A phenylalanine set among lysines on a helix marks this site on the target, an HNH endonuclease domain protein from Bdellovibrionota. Around it lie charged side chains, mostly basic, and a patch of alanines and valines. The binder is a 66-residue minibinder of two helices joined by an acidic loop.

Target sequence: MKKLLVSLLTLMSLATLASEYPVEPDAGLTPGELCKRPSAYRYPEKIAYCNRDVSKGTKDDIFRQYRKLGYRLKIKNRADYKIDHYIPLCAGGSNSRKNLWPQHKSIFKYTDAVESVGCQRLKEGRISQKALIELIKYAKSDYQRANQVVDKLARDY

Starting binder: SRELIERVRRDFRANLQSFRQEPADDADGDGDDDGDGAAARARRDAEQLQAIRQFFQERLQRVAQQ

A model of the two together, with the target as the first chain:
Amino acid sequence: MKKLLVSLLTLMSLATLASEYPVEPDAGLTPGELCKRPSAYRYPEKIAYCNRDVSKGTKDDIFRQYRKLGYRLKIKNRADYKIDHYIPLCAGGSNSRKNLWPQHKSIFKYTDAVESVGCQRLKEGRISQKALIELIKYAKSDYQRANQVVDKLARDY
Amino acid sequence: SRELIERVRRDFRANLQSFRQEPADDADGDGDDDGDGAAARARRDAEQLQAIRQFFQERLQRVAQQ
Repeated sequence: MKKLLVSLLTLMSLATLASEYPVEPDAGLTPGELCKRPSAYRYPEKIAYCNRDVSKGTKDDIFRQYRKLGYRLKIKNRADYKIDHYIPLCAGGSNSRKNLWPQHKSIFKYTDAVESVGCQRLKEGRISQKALIELIKYAKSDYQRANQVVDKLARDY
Repeated sequence: SRELIERVRRDFRANLQSFRQEPADDADGDGDDDGDGAAARARRDAEQLQAIRQFFQERLQRVAQQ
């Protein structure tokens, strides 16, 4: 009885949350990718850095790919989304489709602070690229973690 | 403490600077990132700016109460 009740609640929660837009990058489409052809090497750590370069056609392809996964991503709501770099450019991410996903405004209002505060620490040499990428992925796998990650960056870094 | 308050204020300024230089438009060189009109982008940017202010105001209040 206890096991059946937990299974039912879990199934209902997953089905309900996955219908309109993704709340995290898809592991198959958007595993994340580092900059491979750097425009520069930046910060005290000298990380490979790619200039922003994502075409409209690529953005349209990202929406199409995520719609094939079953997300509605209604065209009339296009302004509610941005094409997000899973690993941000400021943290050494690539412009590749493997690093891009459609992110709803209800999510980036939380995760953008993680990117901004985190990259400031990277710029100052207070956090390594590897450590920051781990924190960013932690926040983007569940955006409700964003506040605790920003607090950790402010306190410990 | 005062040191933590100053760190939170610095983070707020950094977030605002990042938003002004790279607004949520993810500009790709065409200037029309999401395919919608300028008014819709302006509304989204205004909402994001307000969220940034609210996020850091709440953090400053919590830190100041310690």

Nothing here is measured: every complex is a predicted structure, and each effect on binding is computed from its interface. Each variant is compared with the parent sequence, the best design up to that point. Edited residues belong to the binder, and the residues they contact belong to the target.

## Variant 1: E22→N/F55→P

Loop residue E22 has no steady contact, while F55, in the second helix, rests on the target's A113, N147 and V150. Predicted binding is reduced. The model cannot place this variant reliably. Proline would remove a hydrophobic ring and distort the helix, a plausible cause, though the edits are not separated.

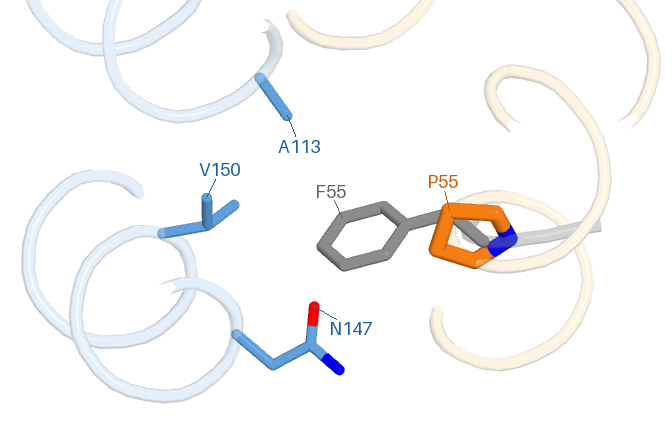
F55→P near the target's A113, N147 and V150, with the old side chain gray, the new one orange and target residues blue. Throughout, dashed lines are the polar contacts of just the one model drawn; a bond that most other predictions lack is treated as absent in the text.

## Variant 2: D11→Y/Q48→M

In the first helix, D11 touches the target's V117 and forms a salt bridge with R121. Q48, in the second, lies against F108 and K109 and hydrogen-bonds to D112. The variant is predicted to bind much more weakly. Its placement is uncertain, and losing either polar interaction could be responsible.

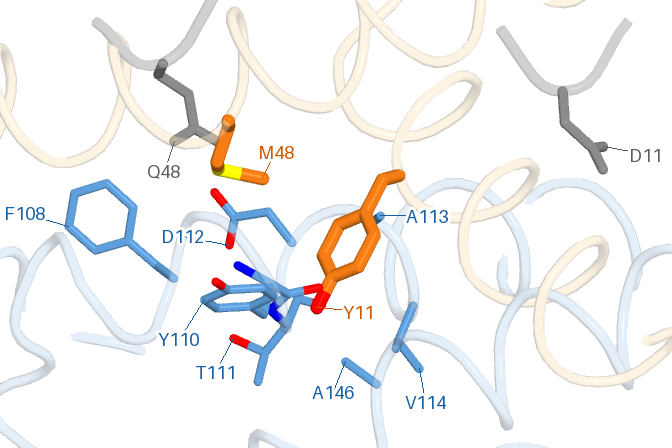
D11→Y/Q48→M laid onto the parent's pose, with target residues including F108, D112 and A113.

## Variant 3: Q48→W

Q48 now changes alone, at its contact with the target's F108, K109 and D112. Predicted binding is reduced, and no dependable pose emerges. Like methionine, tryptophan lacks glutamine's amide, which may suit this partly charged surface better.

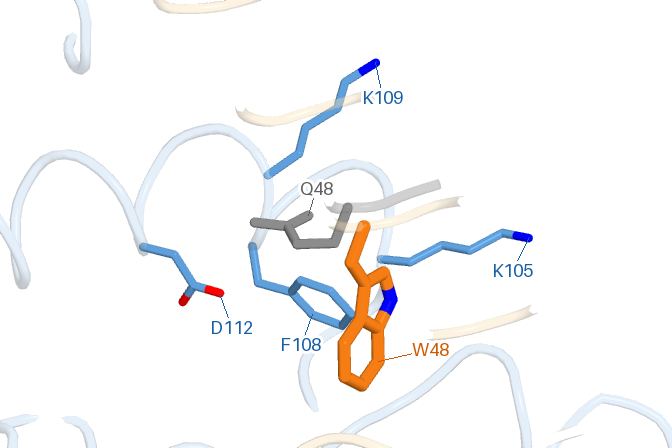
Q48→W beside the target's K105, F108, K109 and D112.

## Variant 4: D28→M

Loop residue D28 lies against the target's K59 and pairs with its charge. With methionine, the binder is predicted to bind more weakly. The pose is too uncertain to show whether the missing charge or the longer side chain matters.

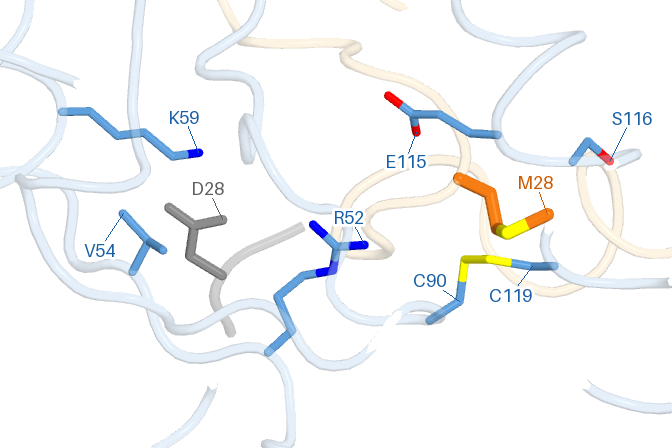
D28→M laid onto the parent's pose, with target residues including R52, V54 and K59.

## Variant 5: A14→Y

A14, in the first helix, touches the target's Q120. Predicted binding is improved, and this becomes the parent sequence. Y14 covers S116 and Q120 and hydrogen-bonds to Q120, so the ring probably fills space that alanine leaves empty. Elsewhere, binder F56 gains contact with target V117.

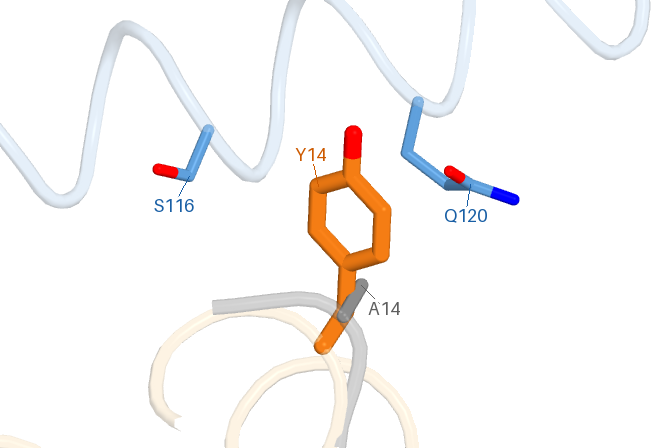
A14→Y with the target's S116 and Q120.

## Variant 6: G29→E

G29, in the loop, only grazes the target's K59 and R78. Predicted binding is essentially unchanged, so the edit is not kept. Despite the positive charges nearby, E29 finds no lasting partner.

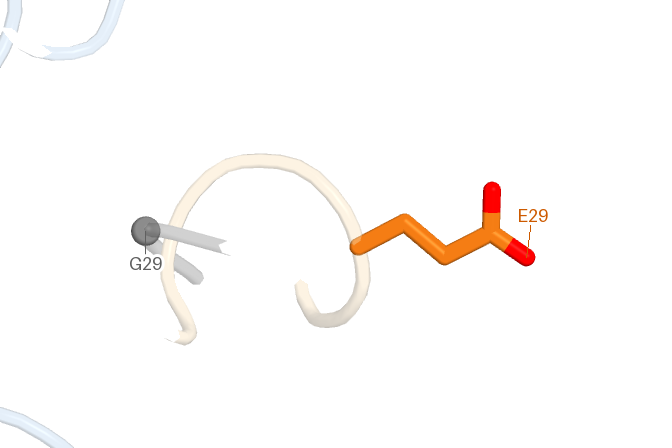
G29→E, with the old binder laid onto the new pose and no target residue close enough to draw.

## Variant 7: E22→Y/R59→Y

E22 has no regular partner, whereas the binder's R59, in the second helix, touches the target's N147 and forms a salt bridge with D151. Predicted binding is sharply reduced. No reliable complex is found. Loss of the charge pair is the likelier cause, but neither edit is tested alone.

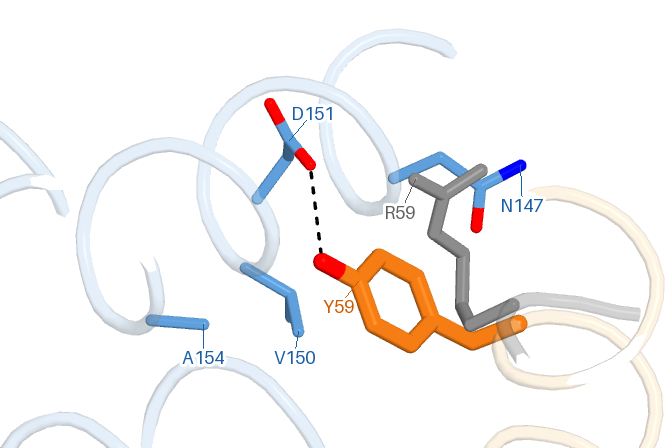
R59→Y near the target's N147, V150, D151 and A154.

## Variant 8: R7→Q/D11→F

R7, in the first helix, hydrogen-bonds to the backbone of the target's A154 and R155, close to the like charge of R126. D11 still meets V117 and R121. This pair is predicted to bind far more weakly, with no trustworthy pose. Removing both polar anchors together may loosen the helix's hold.

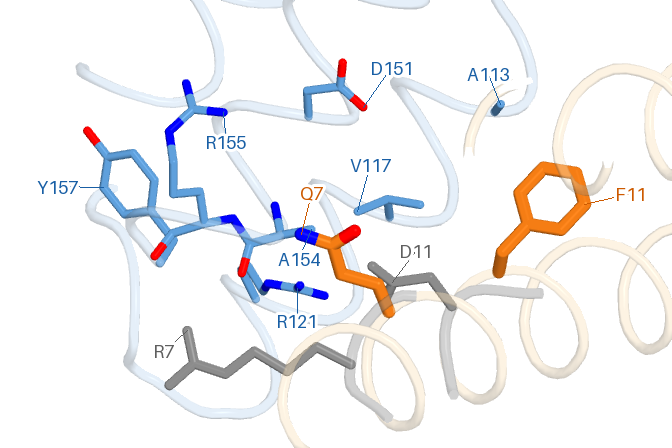
R7→Q/D11→F laid onto the parent's pose, with target residues including V117, R121, A154 and R155.

## Variant 9: N15→H/E22→R

N15, in the first helix, only brushes the target's D112, A113 and S116, and E22 holds nothing steadily. Predicted binding is greatly improved, and both edits enter the parent sequence.

H15 settles against those same residues and hydrogen-bonds to S116, while R22 remains without a partner. Binder Y14 shifts its hydrogen bond to target E124, binder P23 meets target R52, and binder D28 pairs with target R78. Histidine's polar ring offers the most direct explanation, but the loop edit may contribute.

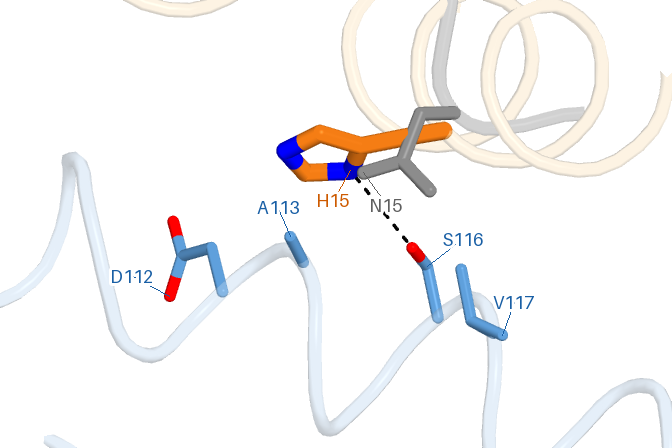
N15→H with the target's D112, A113, S116 and V117.

## Variant 10: D11→F

D11, on the target's V117 and paired with R121, is now replaced alone. Predicted binding is reduced. F11 actually touches more of the target, spreading over V117, Q120, R121, V150, L153 and A154, but the salt bridge is gone, as is binder Y14's bond to target E124. Extra packing apparently cannot repay those losses.

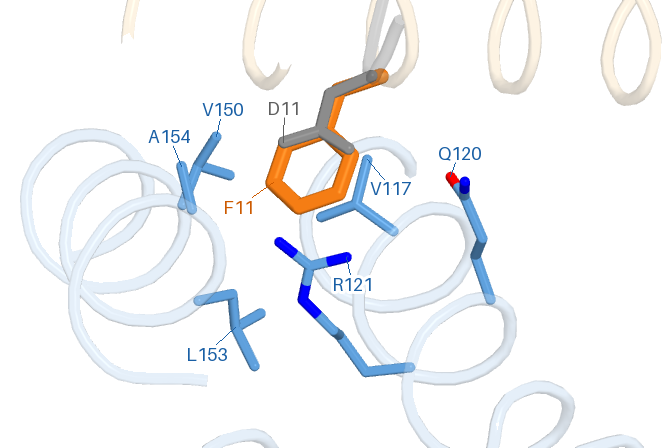
F11 replacing D11 among target residues including V117, Q120, R121 and L153.

## Variant 11: D28→T

In this parent, D28 forms salt bridges with the target's K59 and R78, touches F63 and K82, and makes a backbone hydrogen bond with Y81. Threonine leaves predicted binding about the same and is not adopted. T28 has no steady contact, which suggests that these interactions add little net benefit.

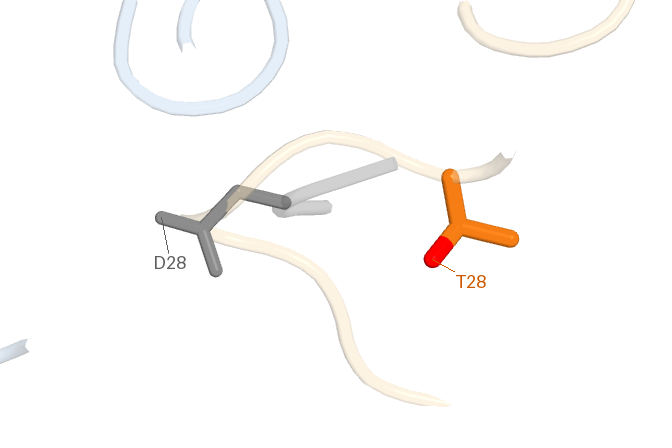
D28→T, with the old binder laid onto the new pose and no target residue within drawing range.

## Variant 12: R7→P/E47→P

R7 binds the target's backbone at A154 and R155, and E47, in the second helix, pairs with K105. The variant is predicted to bind much more weakly. Neither proline keeps a stable contact, and binder L4 leaves target A154. Lost bonds and distortion of either helix could all contribute.

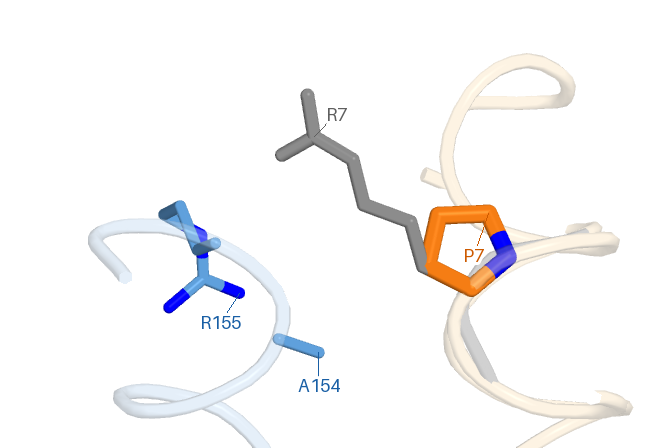
R7→P beside the target's A154 and R155.

## Variant 13: D11→S

The starting point is again D11's contact with the target's V117 and R121. Predicted binding is strongly reduced. S11 still touches V117 and hydrogen-bonds to R121, but binder Y14 loses its bond to target E124. Since small and large neutral replacements both fare poorly, the negative charge appears to be what counts.

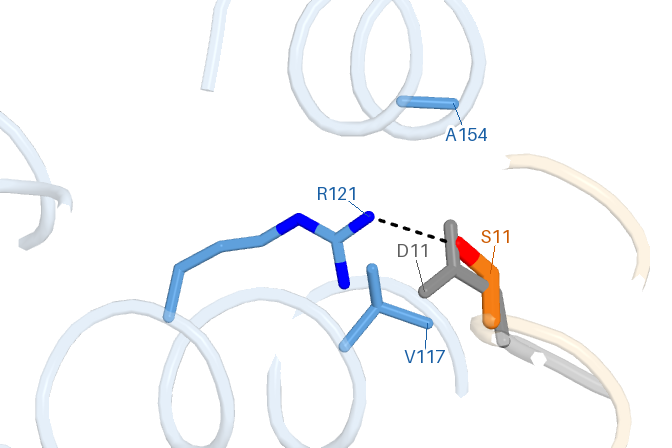
D11→S with the target's V117, R121 and A154.

## Variant 14: P23→A

Loop residue P23 leans on the target's R52. Alanine gives a binder predicted to bind more weakly. A23 loses that contact, and further along the loop, binder D25 and D28 lose backbone hydrogen bonds to target K59 and Y81. Proline's rigidity may hold the loop in a useful shape.

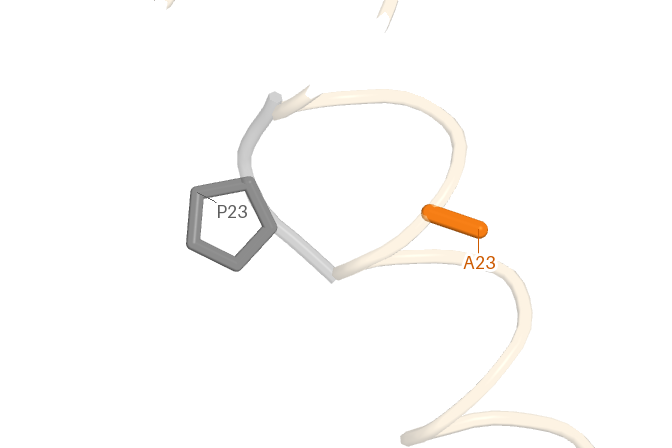
P23→A, with the old binder laid onto the new pose and no target residue near enough to show.

## Variant 15: R44→L

R44, in the second helix, hydrogen-bonds to the backbone of the target's A79 and Y81 and touches D80, K105 and F108. Predicted binding is effectively unchanged, and the parent stays. L44 keeps only the packing on K105 and F108, so arginine's hydrogen bonds seem dispensable.

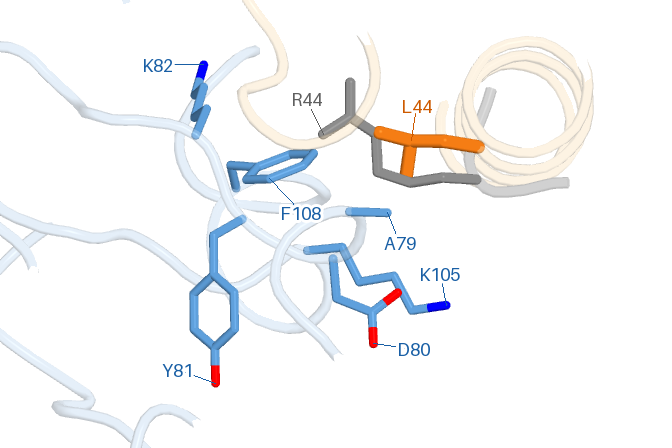
R44→L among target residues including A79, Y81, K105 and F108.

## Variant 16: P23→K

P23, resting on the target's R52, is this time exchanged for a long, basic residue. Predicted binding is reduced. K23 finds no steady partner, and the same loop bonds disappear as with alanine. That shared pattern points to the loss of proline more than to lysine's charge.

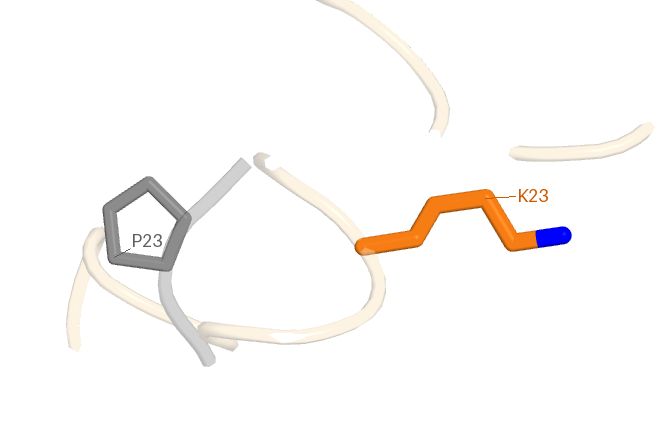
P23→K, with the old binder laid onto the new pose and no target residue close enough to appear.

## Variant 17: R7→Q/R62→E

R7 bonds to the target's backbone at A154 and R155, while R62, late in the second helix, pairs with D151. There is no clear change in predicted binding, and neither edit is kept. Q7 packs against A154, and E62 hardly reaches D151. Binder R59 may be a sufficient partner for that aspartate.

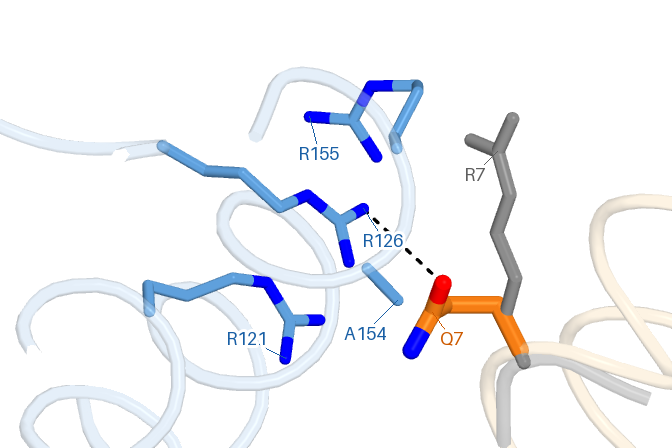
R7→Q near the target's R121, R126, A154 and R155.

## Variant 18: G31→P

G31 sits in the loop without a lasting target contact. Predicted binding holds level, so the parent is retained. P31 is equally unengaged, and this stretch seems to tolerate stiffening.

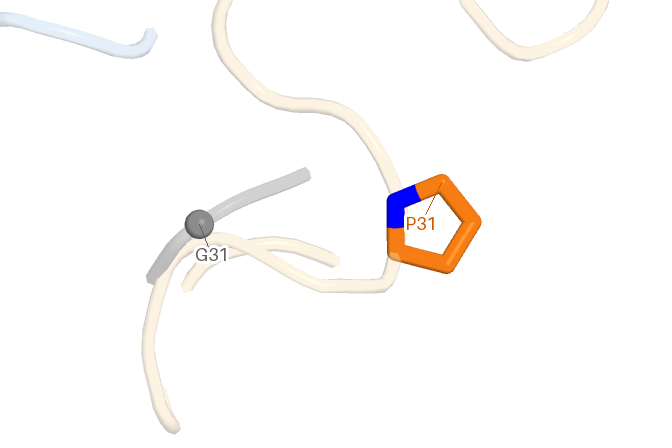
G31→P, with the old binder laid onto the new pose and no target residue near enough to draw.

## Variant 19: D28→A/A51→G

D28 pairs with the target's K59 and R78 and contacts F63, Y81 and K82. A51, in the second helix, touches K109. The variant is predicted to bind more tightly and becomes the parent sequence.

A28 gives up the salt bridges but nestles against F63 and Y81, keeping the backbone bond to Y81. G51 makes no steady contact, and binder D25 gains a backbone hydrogen bond with target R52. A small nonpolar residue may seat the loop better, although either edit could account for the gain.

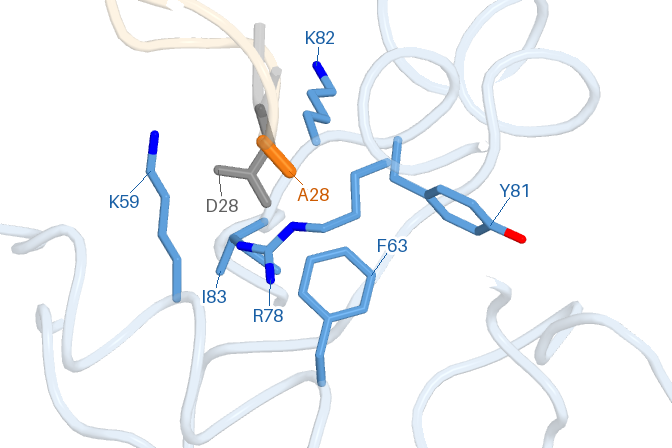
D28→A among target residues including K59, F63, R78 and Y81.

## What the predictions favor

The best design carries A14→Y/N15→H/E22→R/D28→A/A51→G. It has a confidently modelled interface and is predicted to bind much more tightly than the starting binder.

Final binder: SRELIERVRRDFRYHLQSFRQRPADDAAGDGDDDGDGAAARARRDAEQLQGIRQFFQERLQRVAQQ

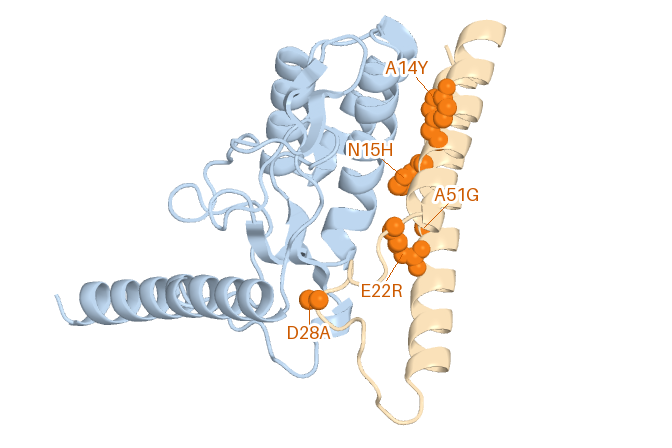
The whole final complex, with the target pale blue, the binder pale orange and side chains that differ from the start as orange spheres.

On the binder's first helix, the predictions favor an aspartate at 11 facing target R121, a tyrosine at 14 over target Q120 and E124, and a histidine at 15 against target S116, the last tested only alongside R22. In the loop they favor proline at 23 beside target R52. Alanine suits position 28 near target F63 and Y81, at least together with G51, and a charge there appears optional.

On the second helix, glutamine at 48 beside target F108 is preferred to tryptophan. Binder F55 on the alanine and valine patch and binder R59 opposite target D151 look worth keeping, though each is changed only in a pair. Binder positions 7, 29, 31, 44 and 62 tolerate at least one substitution.

The changes to avoid are neutralizing D11, even for more packing, replacing P23, putting methionine at 28 and, probably, placing proline in either helix.